# Building a minibinder around a phenylalanine

Let me begin with a phenylalanine. It sat on a helix of our target, a PIN domain-containing protein, with an arginine and a lysine as its neighbours in the chain. Facing its ring was a minibinder of 64 residues.

Here is the target: MKSKKIILIDADVVSHFITGGAITLLPTIFKNKIKILDKVYDELSKFRNKKAEVDNLLRFKLIEKIDFPEENHEIRKEYMHIKKVMFKGDGEAACLAVVRKTKDILASSNLRDIASYCKMHELDYLTTMDFLCEAKTKNIMSETDCDNFIKRVKDAGSKLPVNSMKDYNCKS

And here is the starting binder: DRRLTDGEYDAFLARLQEAFPILKRMEGLSQASVLAERMFAARGVDDPRDATVAHADEILSLLR

This is the structural model for those sequences.
Amino acid sequence: MKSKKIILIDADVVSHFITGGAITLLPTIFKNKIKILDKVYDELSKFRNKKAEVDNLLRFKLIEKIDFPEENHEIRKEYMHIKKVMFKGDGEAACLAVVRKTKDILASSNLRDIASYCKMHELDYLTTMDFLCEAKTKNIMSETDCDNFIKRVKDAGSKLPVNSMKDYNCKS
Amino acid sequence: DRRLTDGEYDAFLARLQEAFPILKRMEGLSQASVLAERMFAARGVDDPRDATVAHADEILSLLR
């Protein structure tokens, strides 16, 4: 039986959910298992509060940490290529290289770069706004909850494409 | 090991809601239930009605 695709999550989406005050809900929104690469975990661990939030999710088995497959020469080559050509940090390049080979879903909100790469290689991706739309549809988060999330993220200096859910056209 | 009764399941949800303050701040519905379902699914229990005393006890032990 074919395995269900996982969501491989990049640091920016995790950070949005921490800053937005909804990190505990992150693993509940989609049925897909969420996995985080060691390189992404290490990036988040530079911030004590983010490390604490991610460690809590790991402790309850709500997400799983996995190692970047250093022994896989094709993945390592793509990772190094992405870093050189696209000037990406370790976490983002590692995620792209892995999903290029596994065809799993990438969760990342770096729209300019991920949209182009994923379209080129026929990869599925989900942004922070996609998570909010799904949470609203499933009534896990109300429209007010999502609007408060967006305000917190923007007040902290991070980018999201809208100021409120009413201004965003959720895919359905 | 036996399945949780409806009352035991409700008590478990109340414990989760107490332990995760985010669940009290959200206006969305069924957040403790959705979180519990994810925790049970991570332990191989896809139908929350199949959750047992042992599953609940293990999760509750992590709240400390």

Every structure and outcome I describe was computed, so the verdicts express the predicted quality of an interface, untested by experiment.

That phenylalanine was the target's Phe60, and the binder surrounded it with Phe20, Met39, Ile59, Leu62 and Leu63. The binder's third helix crossed target Thr24, Leu25 and Thr28, while the preceding loop reached target Asn139, Ser142 and Asp145. Each design placed one mutation in the best binder so far, which I will call the reference.

## R43V

With R43V in this binder, predicted binding went down sharply. Arg43, on the third helix, had donated a hydrogen bond to the backbone of target Phe60. Valine, short and nonpolar, found no lasting contact, and the binder's Met26 and Glu27 lost contacts too. The arginine's reach probably helped seat the whole binder.

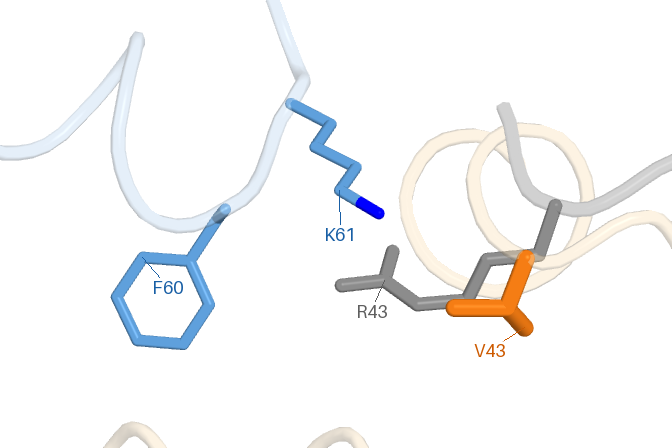
R43V beside target Phe60 and Lys61, with the old side chain in gray, the new one in orange and target residues in blue. Each close-up shows one of several predicted models, with close polar atoms joined by dashes; the text goes by what most predictions agree on, which may be fewer bonds.

## L29S

Next came L29S, and predicted binding improved. This loop position kept its backbone-to-backbone hydrogen bond with target Asn139 but gave up leucine's packing against it, while binder Arg43 gained contact with target Lys61. A small polar side chain may have suited the asparagine better. This design became the reference.

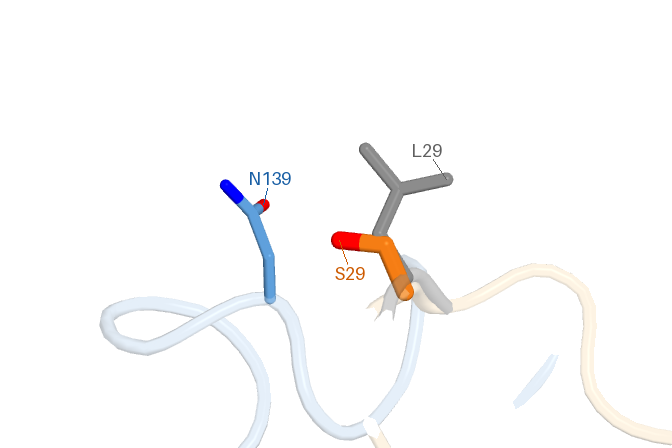
L29S next to target Asn139.

## F20L

For modelled binding, F20L was harmful, and it was dropped. From a binder loop, Phe20 had rested against both Thr24 and Phe60 of the target, whereas leucine only grazed Thr24. Spanning those two helices apparently took the larger aromatic ring.

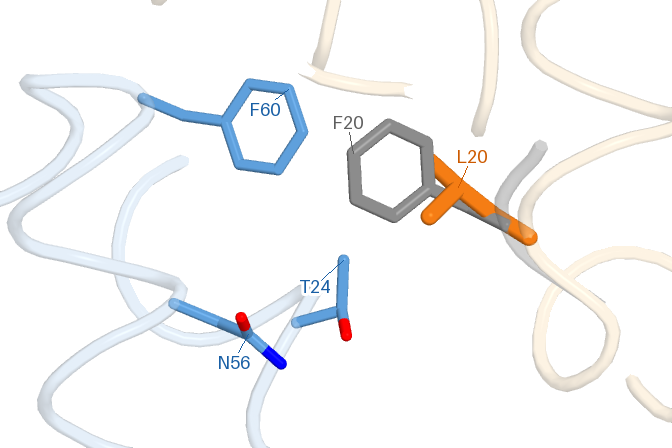
F20L with target Thr24, Asn56 and Phe60.

## R38Q

Placed in the reference, R38Q seemed inconsequential for predicted binding. Arg38, on the third helix, had touched target Pro27 and Leu62 and hydrogen-bonded to the backbone of target Lys31. Glutamine bonded to the Pro27 backbone instead and lay against Pro27 and Thr28. It looked like an even trade, and arginine stayed.

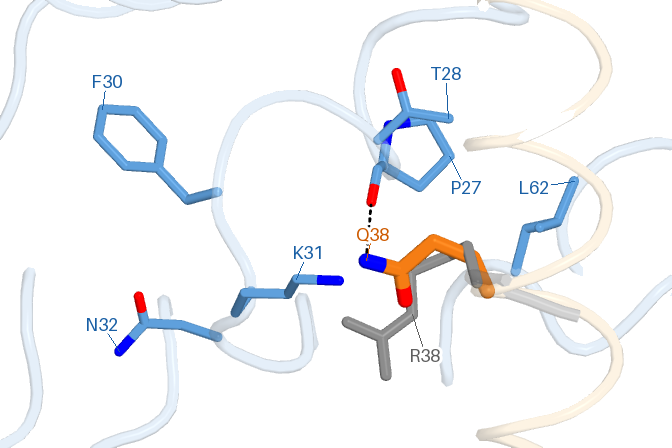
R38Q among target Pro27, Thr28, Lys31 and Leu62.

## V34K

Given V34K, the design was expected to bind about as well as the reference. Val34, also on the third helix, had touched target Thr28, and lysine reached Ile140 as well. The cost of bringing a charge near that hydrophobic residue may have cancelled the extra packing. The reference stood.

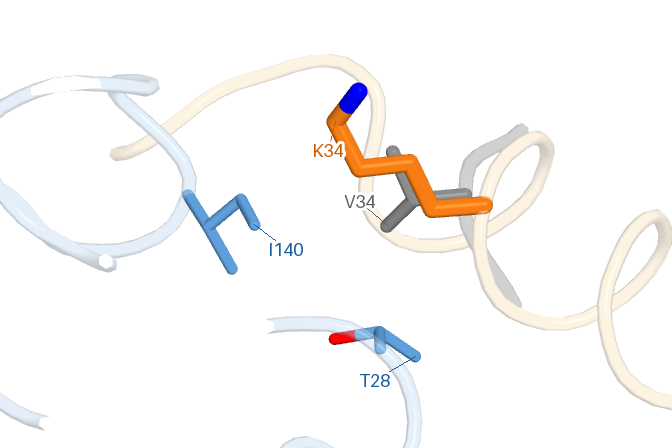
V34K with target Thr28 and Ile140.

## M26I

When M26I was made, predicted binding fell steeply. The binder's loop methionine had lain against target Ala22, Leu25 and Asp145. Isoleucine exchanged Ala22 for Met141, and neighbouring binder Glu27 lost its hydrogen bonds to target Ser142 and Asp145, along with its Thr144 contact. A branched side chain probably could not fit where flexible methionine had without disturbing the loop.

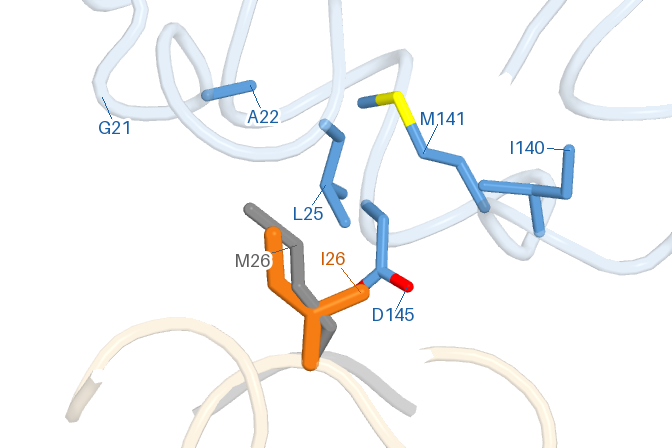
M26I amid target Ala22, Leu25, Met141 and Asp145.

## Q31Y

That brings us to Q31Y, for which computed binding worsened greatly. Gln31, early in the third helix, had leaned on target Leu25 and hydrogen-bonded to the backbone of Ile140. Tyrosine kept only the Leu25 contact. A salt bridge appeared between binder Glu58 and target Lys61, but apparently could not make up for the amide's lost bond.

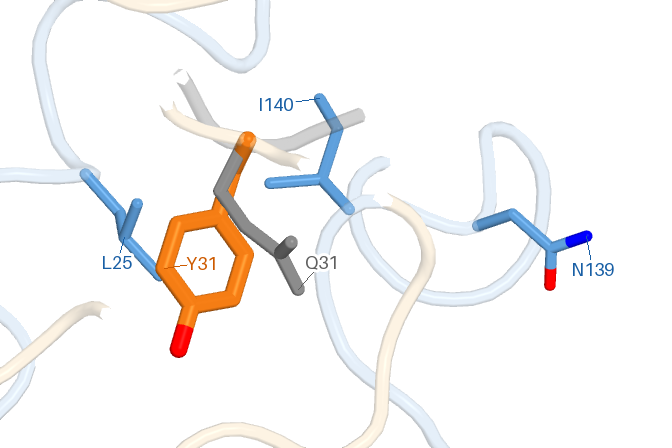
Q31Y near target Leu25, Asn139 and Ile140.

## L63K

For predicted binding, L63K was detrimental. Leu63, on the fourth helix, had nestled against target Phe60, while lysine merely brushed that ring and Arg59. Binder Arg38 also lost its packing. A positive charge was plausibly a poor substitute for hydrocarbon so close to a target arginine.

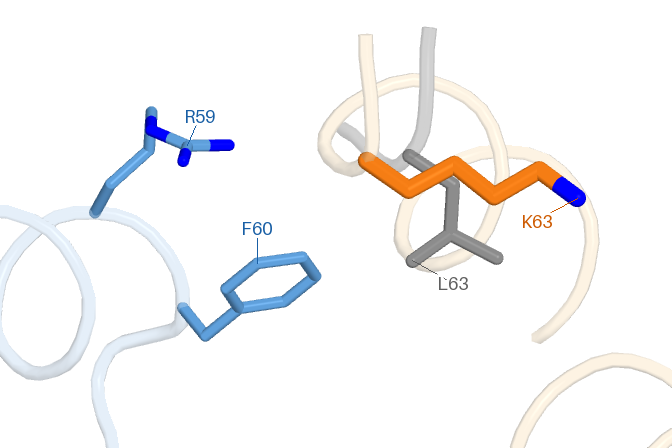
L63K beside target Arg59 and Phe60.

## L35N

In the reference, L35N appeared strongly unfavorable to modelled binding. From the middle of the third helix, Leu35 had contacted the target's Thr24, Thr28 and Leu62. With asparagine, the binder could not be placed reliably, so I have no new contacts to describe. Presumably a polar amide could not replace leucine's nonpolar packing at so central a spot.

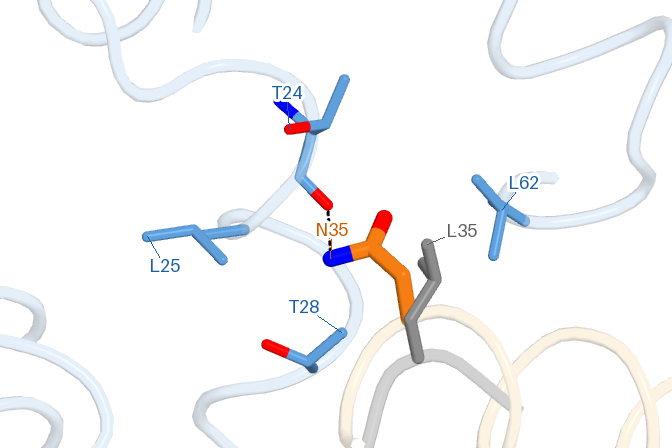
L35N with target Thr24, Leu25, Thr28 and Leu62.

## R38E

With R38E, the design was expected to match the reference in binding. Glutamate preserved the packing against target Pro27 and Leu62 but lost the hydrogen bond to the target's Lys31 backbone. Positive, neutral and negative side chains had now fared alike, suggesting that charge mattered little here. Arginine was retained.

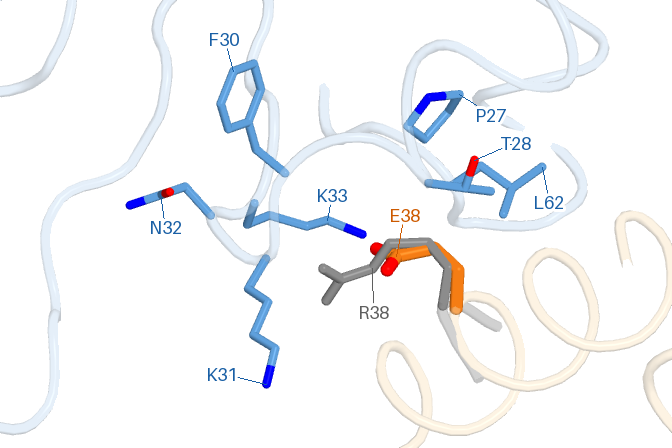
R38E near target Pro27, Lys31, Lys33 and Leu62.

## M26Y

Once M26Y was introduced, predicted binding dropped a long way. Tyrosine held on to target Leu25 and Asp145 but lost methionine's contact with Ala22, and the binder's Glu27, Arg38 and Arg43 shed contacts too. The rigid ring may have been too bulky for this loop position.

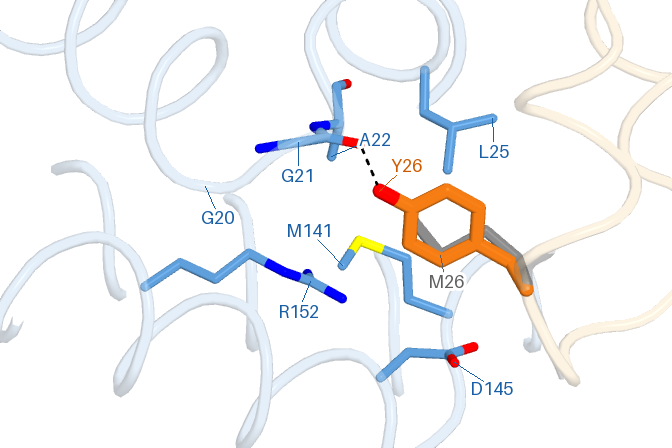
M26Y among target Ala22, Leu25, Asp145 and Arg152.

## V34L

Then it was the turn of V34L, and computed binding improved. Leucine kept valine's contact with target Thr28 and added Ile140, while binder Arg38 shifted from target Leu62 to Thr28. Lysine had reached the same residues without benefit, so the gain probably came from combining reach with a nonpolar tip. The new reference carried L29S/V34L.

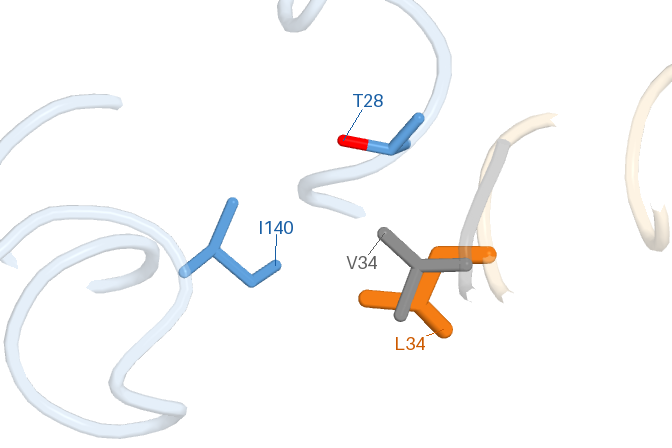
V34L beside target Thr28 and Ile140.

## M39I

For predicted binding, M39I was a setback. Both side chains, from the third helix, touched the target's Phe60 and Leu62, so their own contacts did not explain the difference. The only clue was that binder Leu62 lost its packing against target Arg59, perhaps through a small shift of the helices.

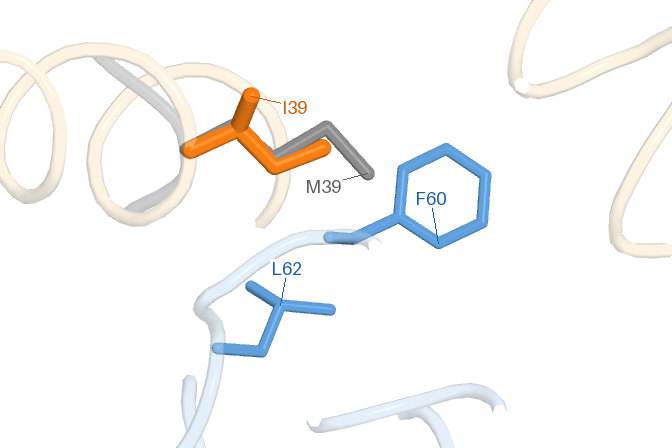
M39I with target Phe60 and Leu62.

## A42D

Added to the reference, A42D seemed highly unfavorable to computed binding. Ala42, late in the third helix, had sat against target Lys61, whereas aspartate formed a salt bridge with target Lys33. Contacts appeared around binder Phe20, but binder Met26 lost its hold on Ala22, Leu25 and Asp145. The new charge pair may have drawn the binder out of position.

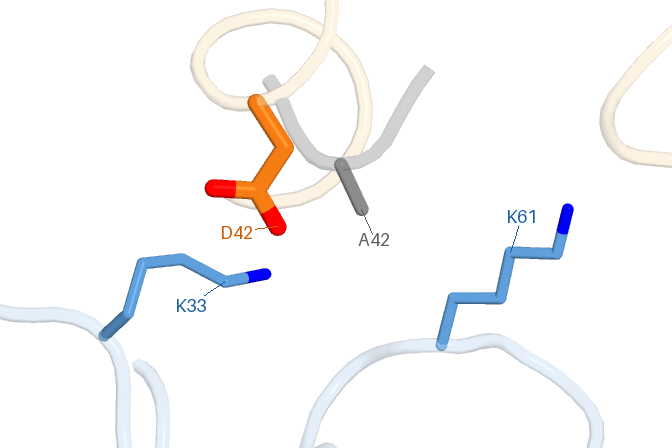
A42D with target Lys33 and Lys61.

## M26Y in the L29S/V34L binder

Given M26Y again, now alongside Leu34, the design was expected to fall short of the reference in binding. Methionine here had touched target Ala22, Leu25, Met141 and Asp145. Tyrosine lost Met141 and gained a hydrogen bond to the backbone of target Gly21. The penalty was milder than before, but methionine's shape still seemed the better fit.

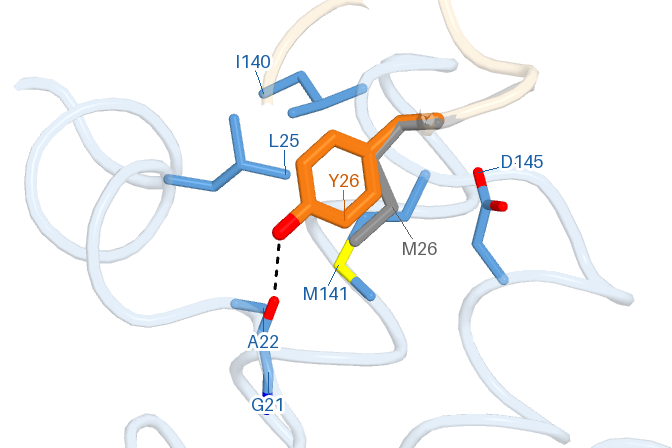
M26Y amid target Gly21, Ala22, Leu25, Met141 and Asp145.

## Q31F

With Q31F in this binder, predicted binding went down. Phenylalanine lay against target Leu25 and Ile140 but could not supply glutamine's hydrogen bond to the Ile140 backbone. Both aromatic replacements had lost that bond and both fared worse, which suggested that packing alone was not enough.

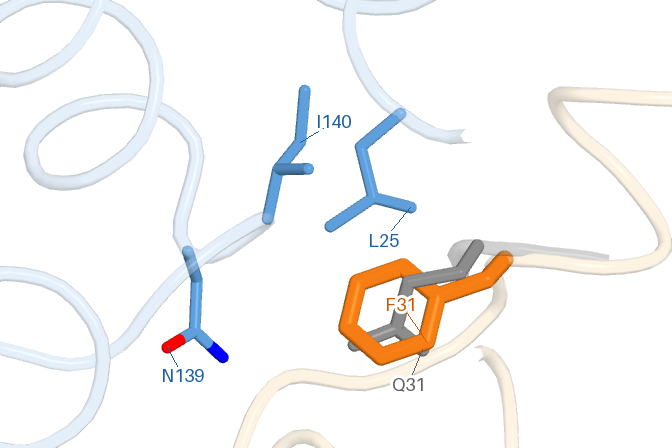
Q31F beside target Leu25, Asn139 and Ile140.

## G28A

We come to G28A, for which modelled binding worsened. The backbone of binder Gly28 had hydrogen-bonded to target Asp145. Alanine touched target Asn139 instead, while binder Ser29 lost its hydrogen bonds to that asparagine and Met26 lost target Ala22. Even a methyl group appeared enough to reshape this loop.

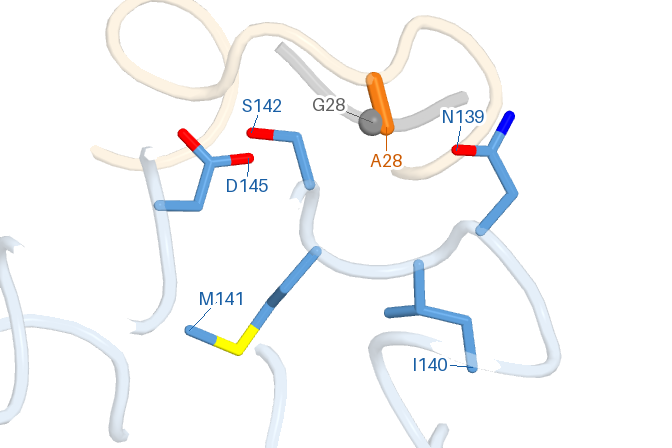
G28A near target Asn139, Ser142 and Asp145.

## A42G

For predicted binding, A42G was beneficial. Glycine only skimmed target Lys61, where alanine had rested, and binder Arg38 moved from target Thr28 back to Leu62. Those contacts offered no clear explanation, though removing the side chain may have let the helix settle, consistent with the larger aspartate faring badly. The reference became L29S/V34L/A42G.

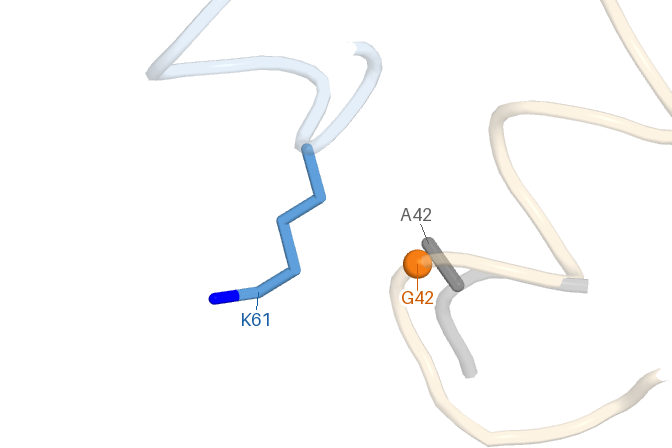
A42G next to target Lys61.

## L62F

Placed in that reference, L62F appeared unfavorable to predicted binding. The binder's Leu62, on the fourth helix, had touched target Arg59 and Phe60 and hydrogen-bonded through its own backbone to Arg59. Phenylalanine kept the packing but lost the bond, and binder Arg25 and Glu27 lost contacts farther away. The bigger ring may have nudged the helix aside.

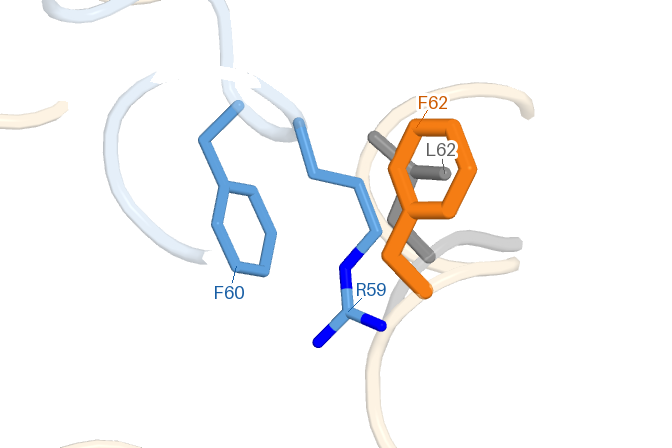
L62F with target Arg59 and Phe60.

## L29S/V34L/A42G and what the target wanted

The best design overall carried L29S/V34L/A42G. It was predicted to bind far better than the starting binder, and its interface was modelled with confidence.

Here is its sequence: DRRLTDGEYDAFLARLQEAFPILKRMEGSSQASLLAERMFAGRGVDDPRDATVAHADEILSLLR

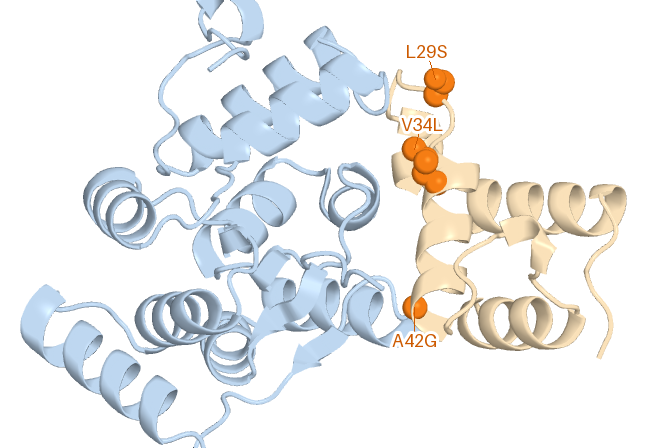
The whole final complex, with the target in pale blue, the binder in pale orange and the side chains changed by L29S/V34L/A42G as orange spheres.

So what should you take away? Around target Phe60, the predictions favored a fitted hydrophobic collar of binder Phe20, Met39, Leu62 and Leu63, joined by the untested Ile59, with Arg43 bonding to the target backbone. Over target Thr28, they favored nonpolar packing from binder Leu35 and Leu34, the latter long enough to reach target Ile140.

Along the target stretch from Asn139 to Asp145, they favored hydrogen bonds and a close fit: a flexible methionine at binder position 26, glycine at 28, a small polar serine at 29 and glutamine's amide at 31. Binder position 42 did best with no side chain, while position 38 tolerated either charge or none.

They argued against branching or rings at 26, aromatics at 31 and 62, polar or charged replacements at 35 and 63, an acid at 42, and a short nonpolar residue at 43. Above all, they favored preserving the existing packing and backbone hydrogen bonds, because even a new salt bridge did not rescue the designs that gained one at their expense.